Target: SnoaL-like protein from Microbacterium agarici.

Target sequence: MEINLPSDCGNAPRTIIVGEFVAKWAQGESDAVAEWLADEARWSIVGEGTHLGPRGSREAIPRITAERLDVLSIVAHGRFASCDGYLEAGTTRIAFSHVFRFAGASKSAKVAELRTYLVQTS

Starting binder sequence: MSAEQRRLLRQKKRILRKMRRVARNFERLIERLEGRDEEKLREAKAERAELMAYMAEFEAAPDSQMSESYLNDIEINIAEYEEIIRRLQQ

Predicted complex (target, then binder):
Amino acid sequence: MEINLPSDCGNAPRTIIVGEFVAKWAQGESDAVAEWLADEARWSIVGEGTHLGPRGSREAIPRITAERLDVLSIVAHGRFASCDGYLEAGTTRIAFSHVFRFAGASKSAKVAELRTYLVQTS
Amino acid sequence: MSAEQRRLLRQKKRILRKMRRVARNFERLIERLEGRDEEKLREAKAERAELMAYMAEFEAAPDSQMSESYLNDIEINIAEYEEIIRRLQQ
Repeated sequence: MEINLPSDCGNAPRTIIVGEFVAKWAQGESDAVAEWLADEARWSIVGEGTHLGPRGSREAIPRITAERLDVLSIVAHGRFASCDGYLEAGTTRIAFSHVFRFAGASKSAKVAELRTYLVQTS
Repeated sequence: MSAEQRRLLRQKKRILRKMRRVARNFERLIERLEGRDEEKLREAKAERAELMAYMAEFEAAPDSQMSESYLNDIEINIAEYEEIIRRLQQ
């Protein structure tokens, strides 16, 4: 998989964590993604459903086997962060956005809430 | 050391003192909650543990990482811990 992260979002710990999370998510690495999720995490795929706890990652990884991930932006403020970008596989392109709420401010804090928007654009 | 760097390091020290004060406020809150509200007690303990981890991370951060934007981000996170304390006191 080709992975492109934004170069101008800084190197704050939260930004690095979001970049790593979204890369593992795009690769379908559900076990790796689960490690970031709090025990009581709520992961909503808007329009599809809500998944609870670390095992929710099994249901929330992309349905396509992406060849390319482009992350356009990563923004962080307090316990919140967001990112957006595209997944591509062949002629299929899916736009995504993730909105995170972390359980604390430290870099060891887990994701408490996650809301994901997916839109197929080709 | 430049005057700006000296100011930023003084600000770091002030912020660490504030974090220690917030940690003590969590300790008092935890004492008040013992035997009264198990759910709030559990939350207060978890939040204090997160603050302690965050404070250790900040204290260990190298001097070269100190900037106005970084220190502002720390202050934003501290304010959230203070808000949590206020909520749990009610």

All structures and binding outcomes here are computed estimates, and none has been measured.

## Candidate 1: I76K

Taken alone, the I76K variant is predicted to bind the target far less tightly than the starting design, which serves as the parent. On the binder's third helix, I76 rests against the target's H77, whereas lysine finds no steady partner. The binder's E50 also loses its hydrogen bond to target S106 and trades contact with target A109 for A103, while binder E80 stops packing against target R79. A compact, nonpolar side chain probably suits the histidine ring better than a flexible, charged one. I76 stays.

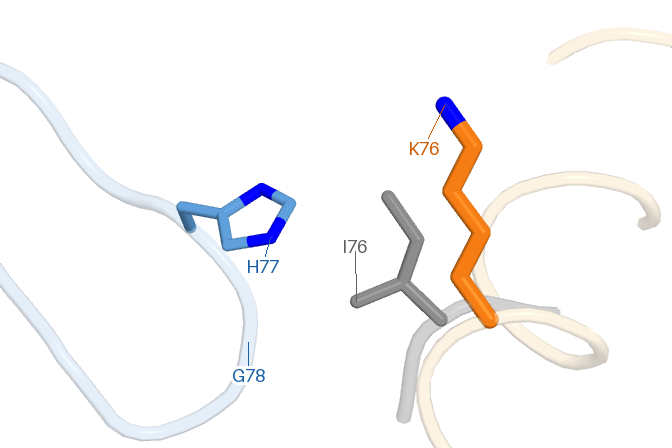
I76K beside target H77 and G78, with the old side chain in gray, the new one in orange and target residues in blue. Throughout, dashed lines are the polar contacts of just the one model drawn; the text counts only contacts that most of the models share.

## Candidate 2: E50Q and E80N

The binder bearing E50Q and E80N is modelled to engage the target much less tightly than the parent does. In the parent, E50 on the second helix lies against target G104 and A109 and hydrogen-bonds to target S106, while E80 forms a salt bridge with target R79. The variant cannot be placed reliably on the target. Both mutations exchange an acid for a neutral amide, so lost charge is a plausible cause, but their effects cannot be separated. Neither is kept.

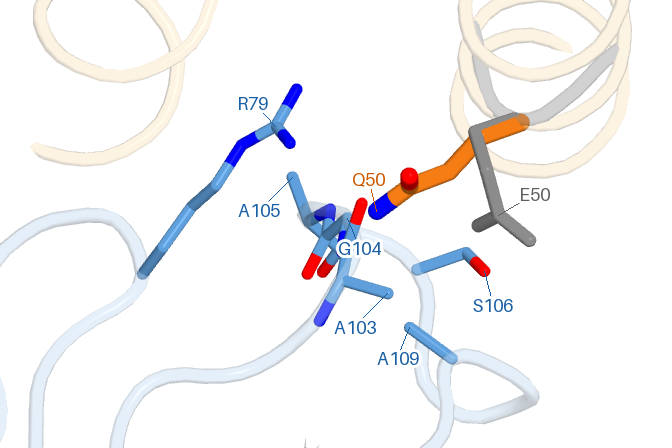
E50Q laid onto the parent's pose, with target R79, A103, G104, A105, S106 and A109.

## Candidate 3: Y81Q

For Y81Q on this binder, the prediction is looser binding than the parent's. The tyrosine, on the third helix, covers target A105 and hydrogen-bonds to its backbone, whereas glutamine only grazes target R79. New hydrogen bonds from binder E50 to the backbone of target A105 and S106, and from the backbone of binder Q65 to target N11, do not compensate. The ring's packing against A105 seems to matter, and Y81 is retained.

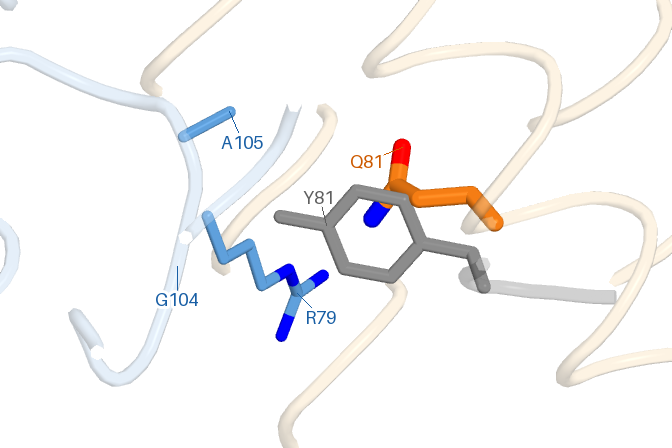
Y81Q with target R79, G104 and A105.

## Candidate 4: E47K and E50Q

Following E47K and E50Q, the target is expected to be bound far worse than by the parent. E47, on the binder's second helix, forms a salt bridge with target R79, and lysine would put a like charge beside that arginine. E50Q meanwhile neutralizes the acid facing target S106. Either could explain the decline, and with no dependable bound structure, repulsion remains an inference. The parent is unchanged.

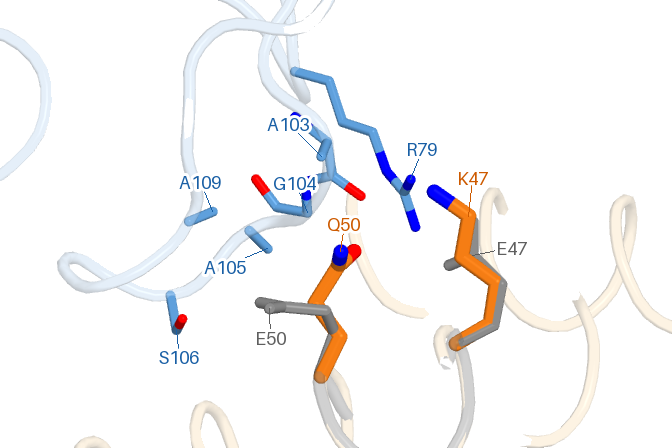
E50Q and E47K overlaid on the parent's pose, near target R79, A103 to S106 and A109.

## Candidate 5: Y54L

With Y54L, the binder is expected to bind less tightly than the parent. Leucine at this second-helix position still meets target A105 and S106, as tyrosine does. However, binder E50 no longer lies against target G104 and A109, and binder E80 loses its packing with target R79. Hydrogen bonds appear from binder Q65, S67 and S69 to target N11 without rescuing the result. A broad ring may seat the target loop better than a branched aliphatic group, and leucine is not adopted.

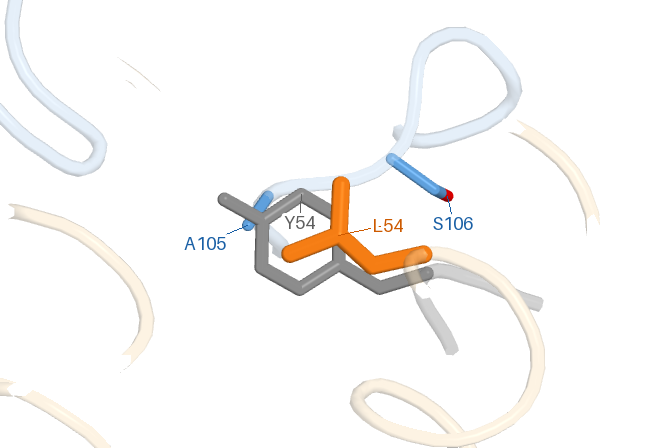
Y54L against target A105 and S106.

## Candidate 6: E47W and N77I

Taken together, E47W and N77I are predicted to leave the binder far weaker than the parent, with no trustworthy placement on the target. Tryptophan cannot reproduce the salt bridge to target R79. The binder's N77, on the third helix, fits against target G78 and A105, where isoleucine's branching close to the backbone may be awkward. Neither mutation is tested alone, and both are dropped.

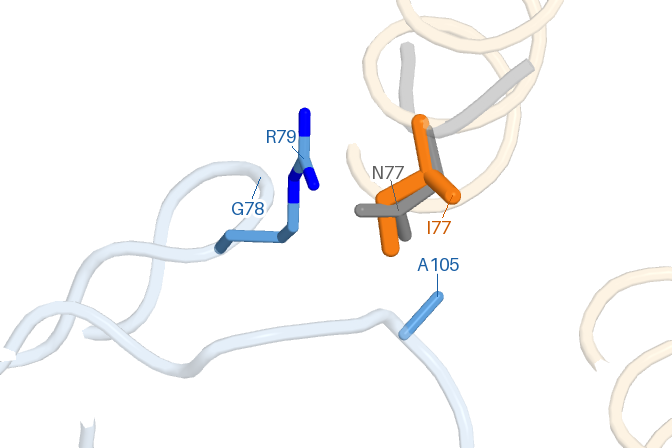
N77I with target G78, R79 and A105.

## Candidate 7: E47N

The binder bearing E47N is computed to engage the target less tightly than the parent does. Asparagine still reaches target R79, but a hydrogen bond replaces the salt bridge. Binder E80 also loses its packing with that arginine, binder E50 its contact with target A109, and binder Y81 its hydrogen bond to target A105. Added contacts at target N11 and A12 do not offset this. Position 47 appears to need negative charge rather than polarity alone, so glutamate stays.

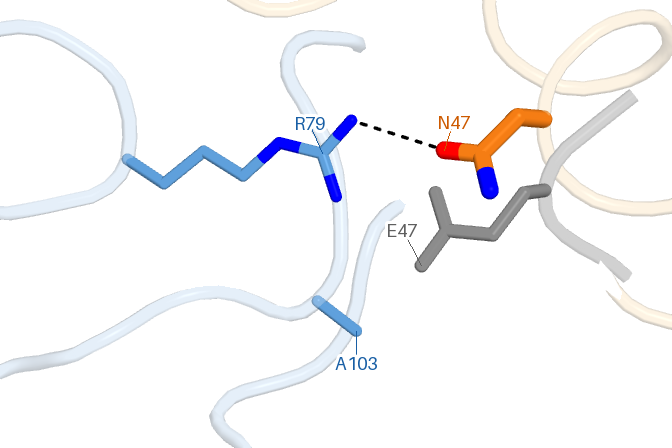
E47N beside target R79 and A103.

## Candidate 8: Y54Q and E80R

For Y54Q with E80R, the prediction is much looser binding than the parent's. Glutamine removes the ring that lies against target A105 and S106, and arginine turns an acidic partner of target R79 into a like charge. Lost packing and repulsion are both reasonable explanations, although the modelled complex is too uncertain to show either. The pair is set aside.

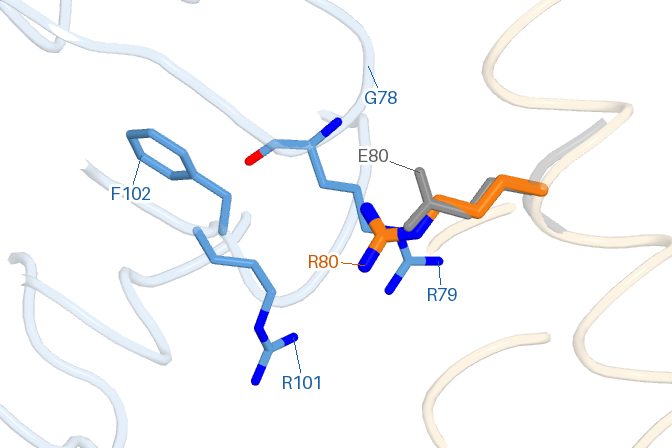
E80R placed on the parent's pose, with target G78, R79, R101 and F102.

## Candidate 9: E50S and N77I

Following E50S and N77I, the target is predicted to be bound far worse than by the parent, and no reliable complex emerges. Serine lacks the charge and reach that glutamate brings to the target loop around S106. Isoleucine again replaces the small amide beside target G78 and A105. N77I has now appeared in two poor candidates, but each has another mutation that could account for the loss. The parent stands.

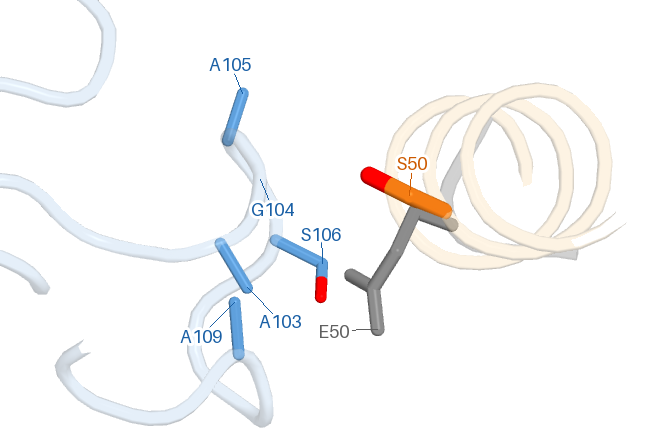
E50S facing target A103, G104, A105, S106 and A109.

## Candidate 10: E47I and E50Q

With E47I and E50Q, the binder is expected to bind far less tightly than the parent. Isoleucine offers no charge to target R79, glutamine leaves a neutral group facing target S106, and the variant's position on the target is unresolved. The outcome resembles candidate 4 without any added positive charge, which suggests that replacing these two acids is damaging even without repulsion. Both glutamates remain.

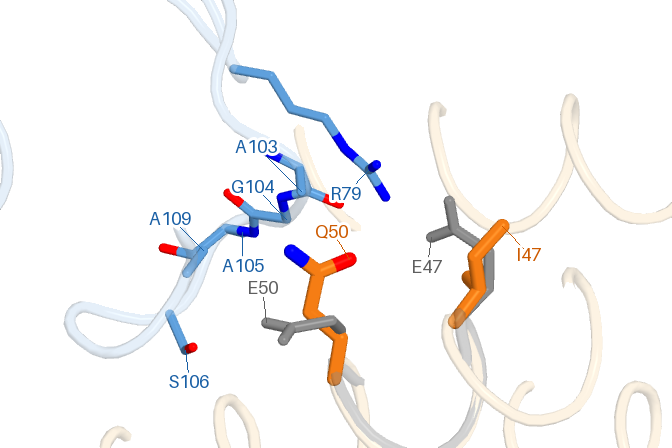
E50Q and E47I laid onto the parent's pose, near target R79, A103 to S106 and A109.

## Candidate 11: A53K and Y54F

Taken as a pair, A53K and Y54F are predicted to make the binder hold the target more tightly than the parent. Phenylalanine preserves the packing against target A105 and S106, so the tyrosine hydroxyl looks dispensable. Next door on the second helix, A53 only brushes target S106, and lysine makes similarly light contact with target S106 and S108. These small differences do not explain the gain or show which mutation supplies it. Both are carried forward in the new parent.

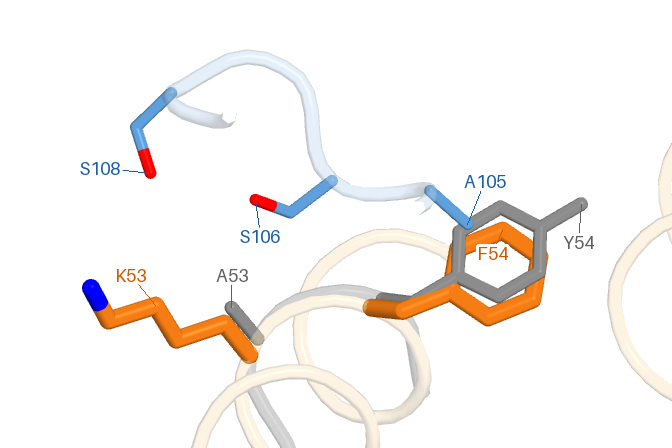
Y54F and A53K with target A105, S106 and S108.

## Candidate 12: S69D

The binder bearing S69D is modelled to engage the target about as tightly as the parent does. Neither serine nor aspartate at this third-helix position holds a steady target contact in these models, so the added charge apparently has no partner. S69 is kept.

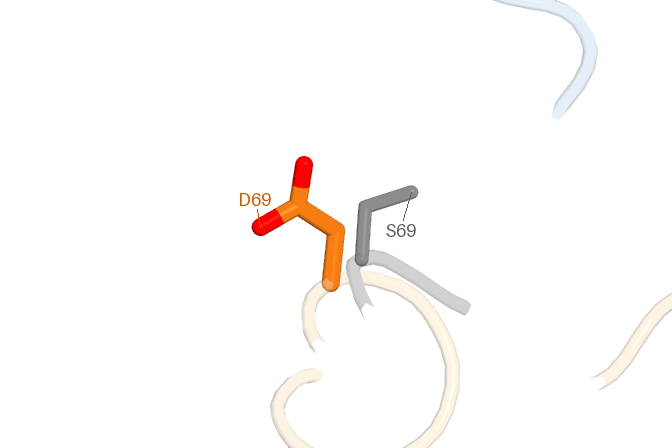
S69D, with no target residue close enough to be drawn.

## Candidate 13: E50Y and E57Q

For E50Y with E57Q, predicted binding is far looser than the parent's, and the binder has no well-defined place on the target. Tyrosine puts a bulky, neutral ring where E50 meets target G104, S106 and A109. Further along the binder's second helix, E57 lies against target S106 and K107 and hydrogen-bonds to the K107 backbone, a bond that a neutral amide would probably make more weakly. Crowding, lost charge or both may be responsible. Neither mutation is taken up.

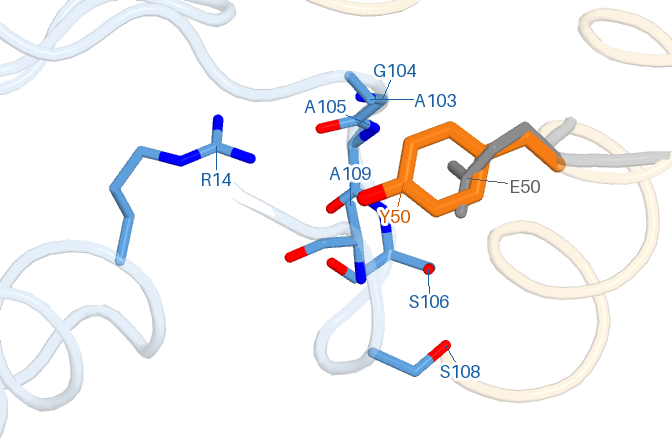
E50Y overlaid on the parent's pose, with target R14, A103 to S106, S108 and A109.

## Candidate 14: E57K

Following E57K, the target is expected to be bound much worse than by the parent. This single mutation is enough to leave the bound arrangement uncertain. Lysine's charged amine cannot accept a hydrogen bond from the backbone of target K107 as glutamate can, and it may also be repelled by that residue's side chain. This points to a preference for an acid at binder position 57, and the parent is retained.

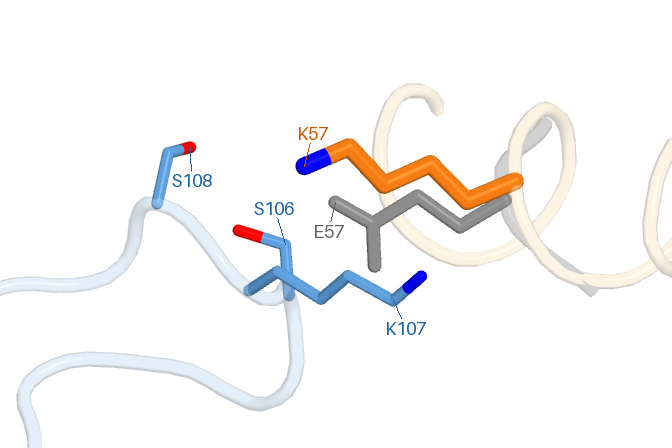
E57K placed on the parent's pose, beside target S106, K107 and S108.

## Candidate 15: F54W and Y81H

With F54W and Y81H, the binder is expected to bind less tightly than the parent. Tryptophan keeps phenylalanine's contacts with target A105 and S106. Histidine gives up tyrosine's hold on target A105 and hydrogen-bonds to target R79, which loses its salt bridge with binder E80. Binder K53 settles against target S106, and binder Q65 and S67 bond to target N11. The loss at A105 echoes Y81Q, although the larger ring at binder position 54 may also contribute. Both mutations are discarded.

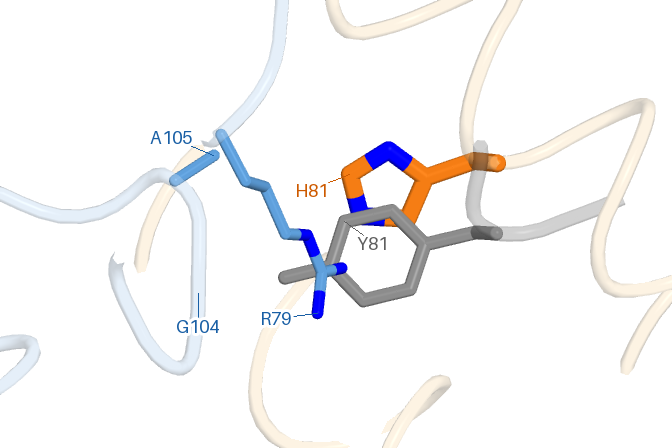
Y81H with target R79, G104 and A105.

## Candidate 16: E50D

Taken alone, the E50D variant is predicted to bind the target more tightly than the parent. Aspartate keeps the contact with target G104 and the hydrogen bond to target S106, lets go of target A109, and adds hydrogen bonds to the backbone of target A105 and S106. The shorter side chain probably places the same negative charge where the loop's backbone NH groups can better reach it.

Elsewhere, binder K53 gains a hydrogen bond to target S108, while binder E80 loses contact with target G78 and binder Y81 loses its hydrogen bond to target A105. That last bond therefore appears expendable. D50 joins the parent.

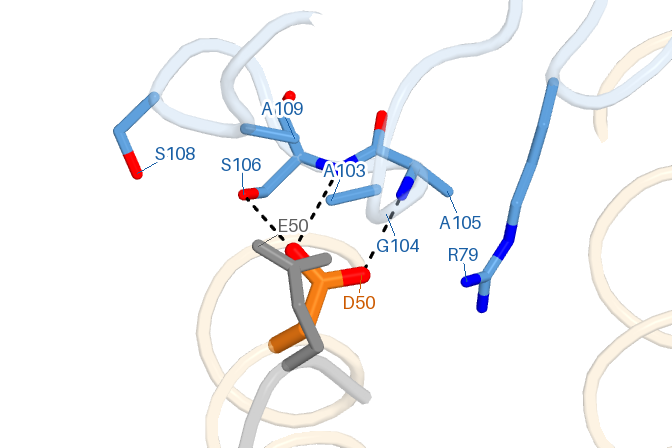
E50D among target R79, A103 to S106, S108 and A109.

## Candidate 17: R32Q

The binder bearing R32Q is computed to engage the target about as tightly as the parent does. Position 32 is on the binder's first helix, and neither side chain makes lasting contact with the target, which likely explains the indifference. R32 stays.

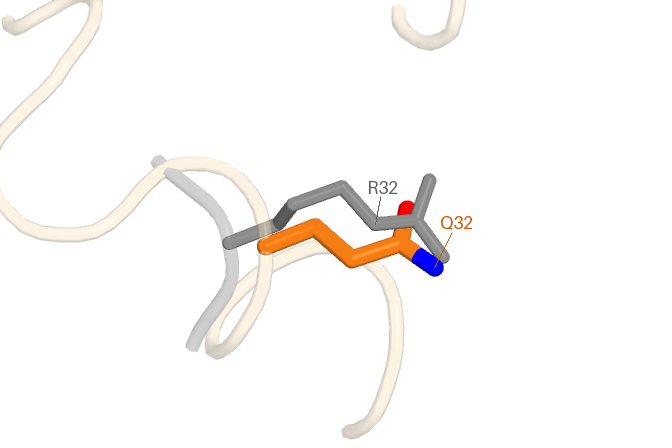
R32Q, with no target residue near enough to show.

## Candidate 18: M19L and E57D

For M19L with E57D, the prediction is tighter binding than the parent's. Binder position 19, on the first helix, has no steady target contact before or after. D57 keeps the packing and backbone hydrogen bond with target K107 but no longer lies against target S106. Binder Q65, S67 and S69 gain hydrogen bonds to target N11, while binder K53 loses its bond to target S108.

The shorter acid may let the binder sit more favorably, but an indirect effect of L19 cannot be excluded. The N11 bonds also occur in weaker candidates, so they are not a sufficient explanation. Both mutations pass into the parent.

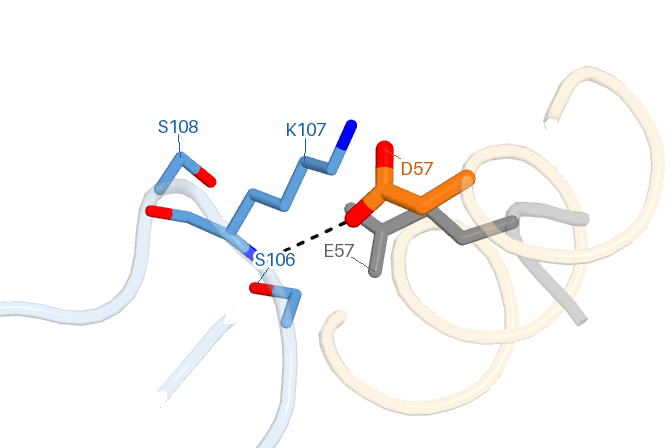
E57D beside target S106, K107 and S108.

## Candidate 19: Y70F and N77D

Following Y70F and N77D, the target is predicted to be bound far worse than by the parent, with no credible bound structure. Binder Y70, on the third helix, rests against target P13, and phenylalanine retains the ring but drops the hydroxyl. N77D keeps nearly the same shape while adding charge beside target G78 and A105. Burying an unpaired carboxylate there could be costly, though the two mutations are not separated. Neither is kept.

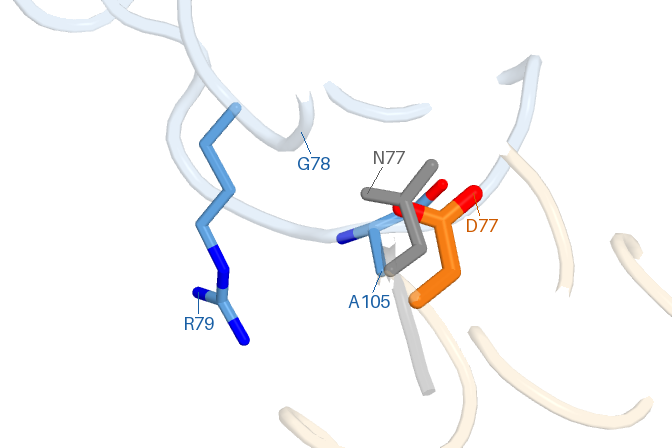
N77D with target G78, R79 and A105.

## The final design and what the target favors

The best design is candidate 18, which carries M19L, E50D, A53K, Y54F and E57D. It is predicted to bind far more tightly than the starting design, and its interface is modelled with confidence.

Final binder sequence: MSAEQRRLLRQKKRILRKLRRVARNFERLIERLEGRDEEKLREAKAERADLMKFMADFEAAPDSQMSESYLNDIEINIAEYEEIIRRLQQ

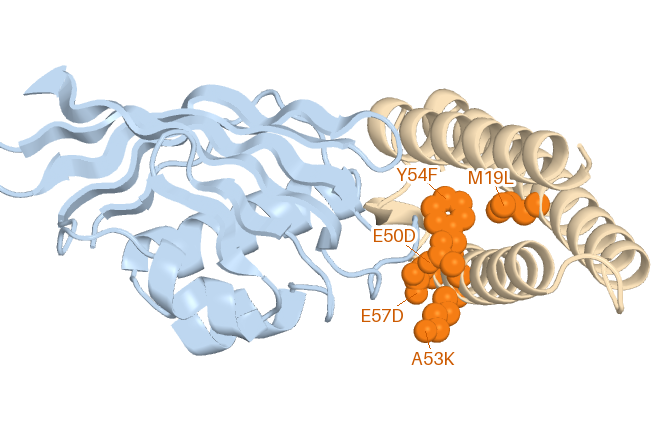
The whole final complex, with the target in pale blue, the binder in pale orange and side chains that differ from the start as orange spheres.

The predictions favor a binder that meets the target's G104 to K107 loop with short acids and aromatic rings. Aspartate at binder position 50, bonded to the backbone of target A105 and S106, is the only improvement isolated by a single mutation. Aspartate also suits binder position 57, opposite target K107, although its gain comes together with M19L. Binder F54 and Y81 supply rings around target A105, and the gain with F54 likewise comes together with A53K.

At target R79, the predictions favor keeping the salt bridges from binder E47 and E80. Nearby they favor nonpolar binder I76 against target H77 and, on evidence from paired mutations only, neutral binder N77 against target G78 and A105. Binder Q65, S67, S69, Y70 and D73 extend the interface over target N11 to P13, but added contacts there do not make up for losses at the main site.

The changes to avoid are those that neutralize or reverse the binder's acids at 47, 50, 57 and 80, remove the rings at 54 or 81, or put lysine at 76. Isoleucine and aspartate at 77 are also suspect. Every predicted gain includes a conservative mutation that keeps an interface residue's charge or ring while making it slightly smaller.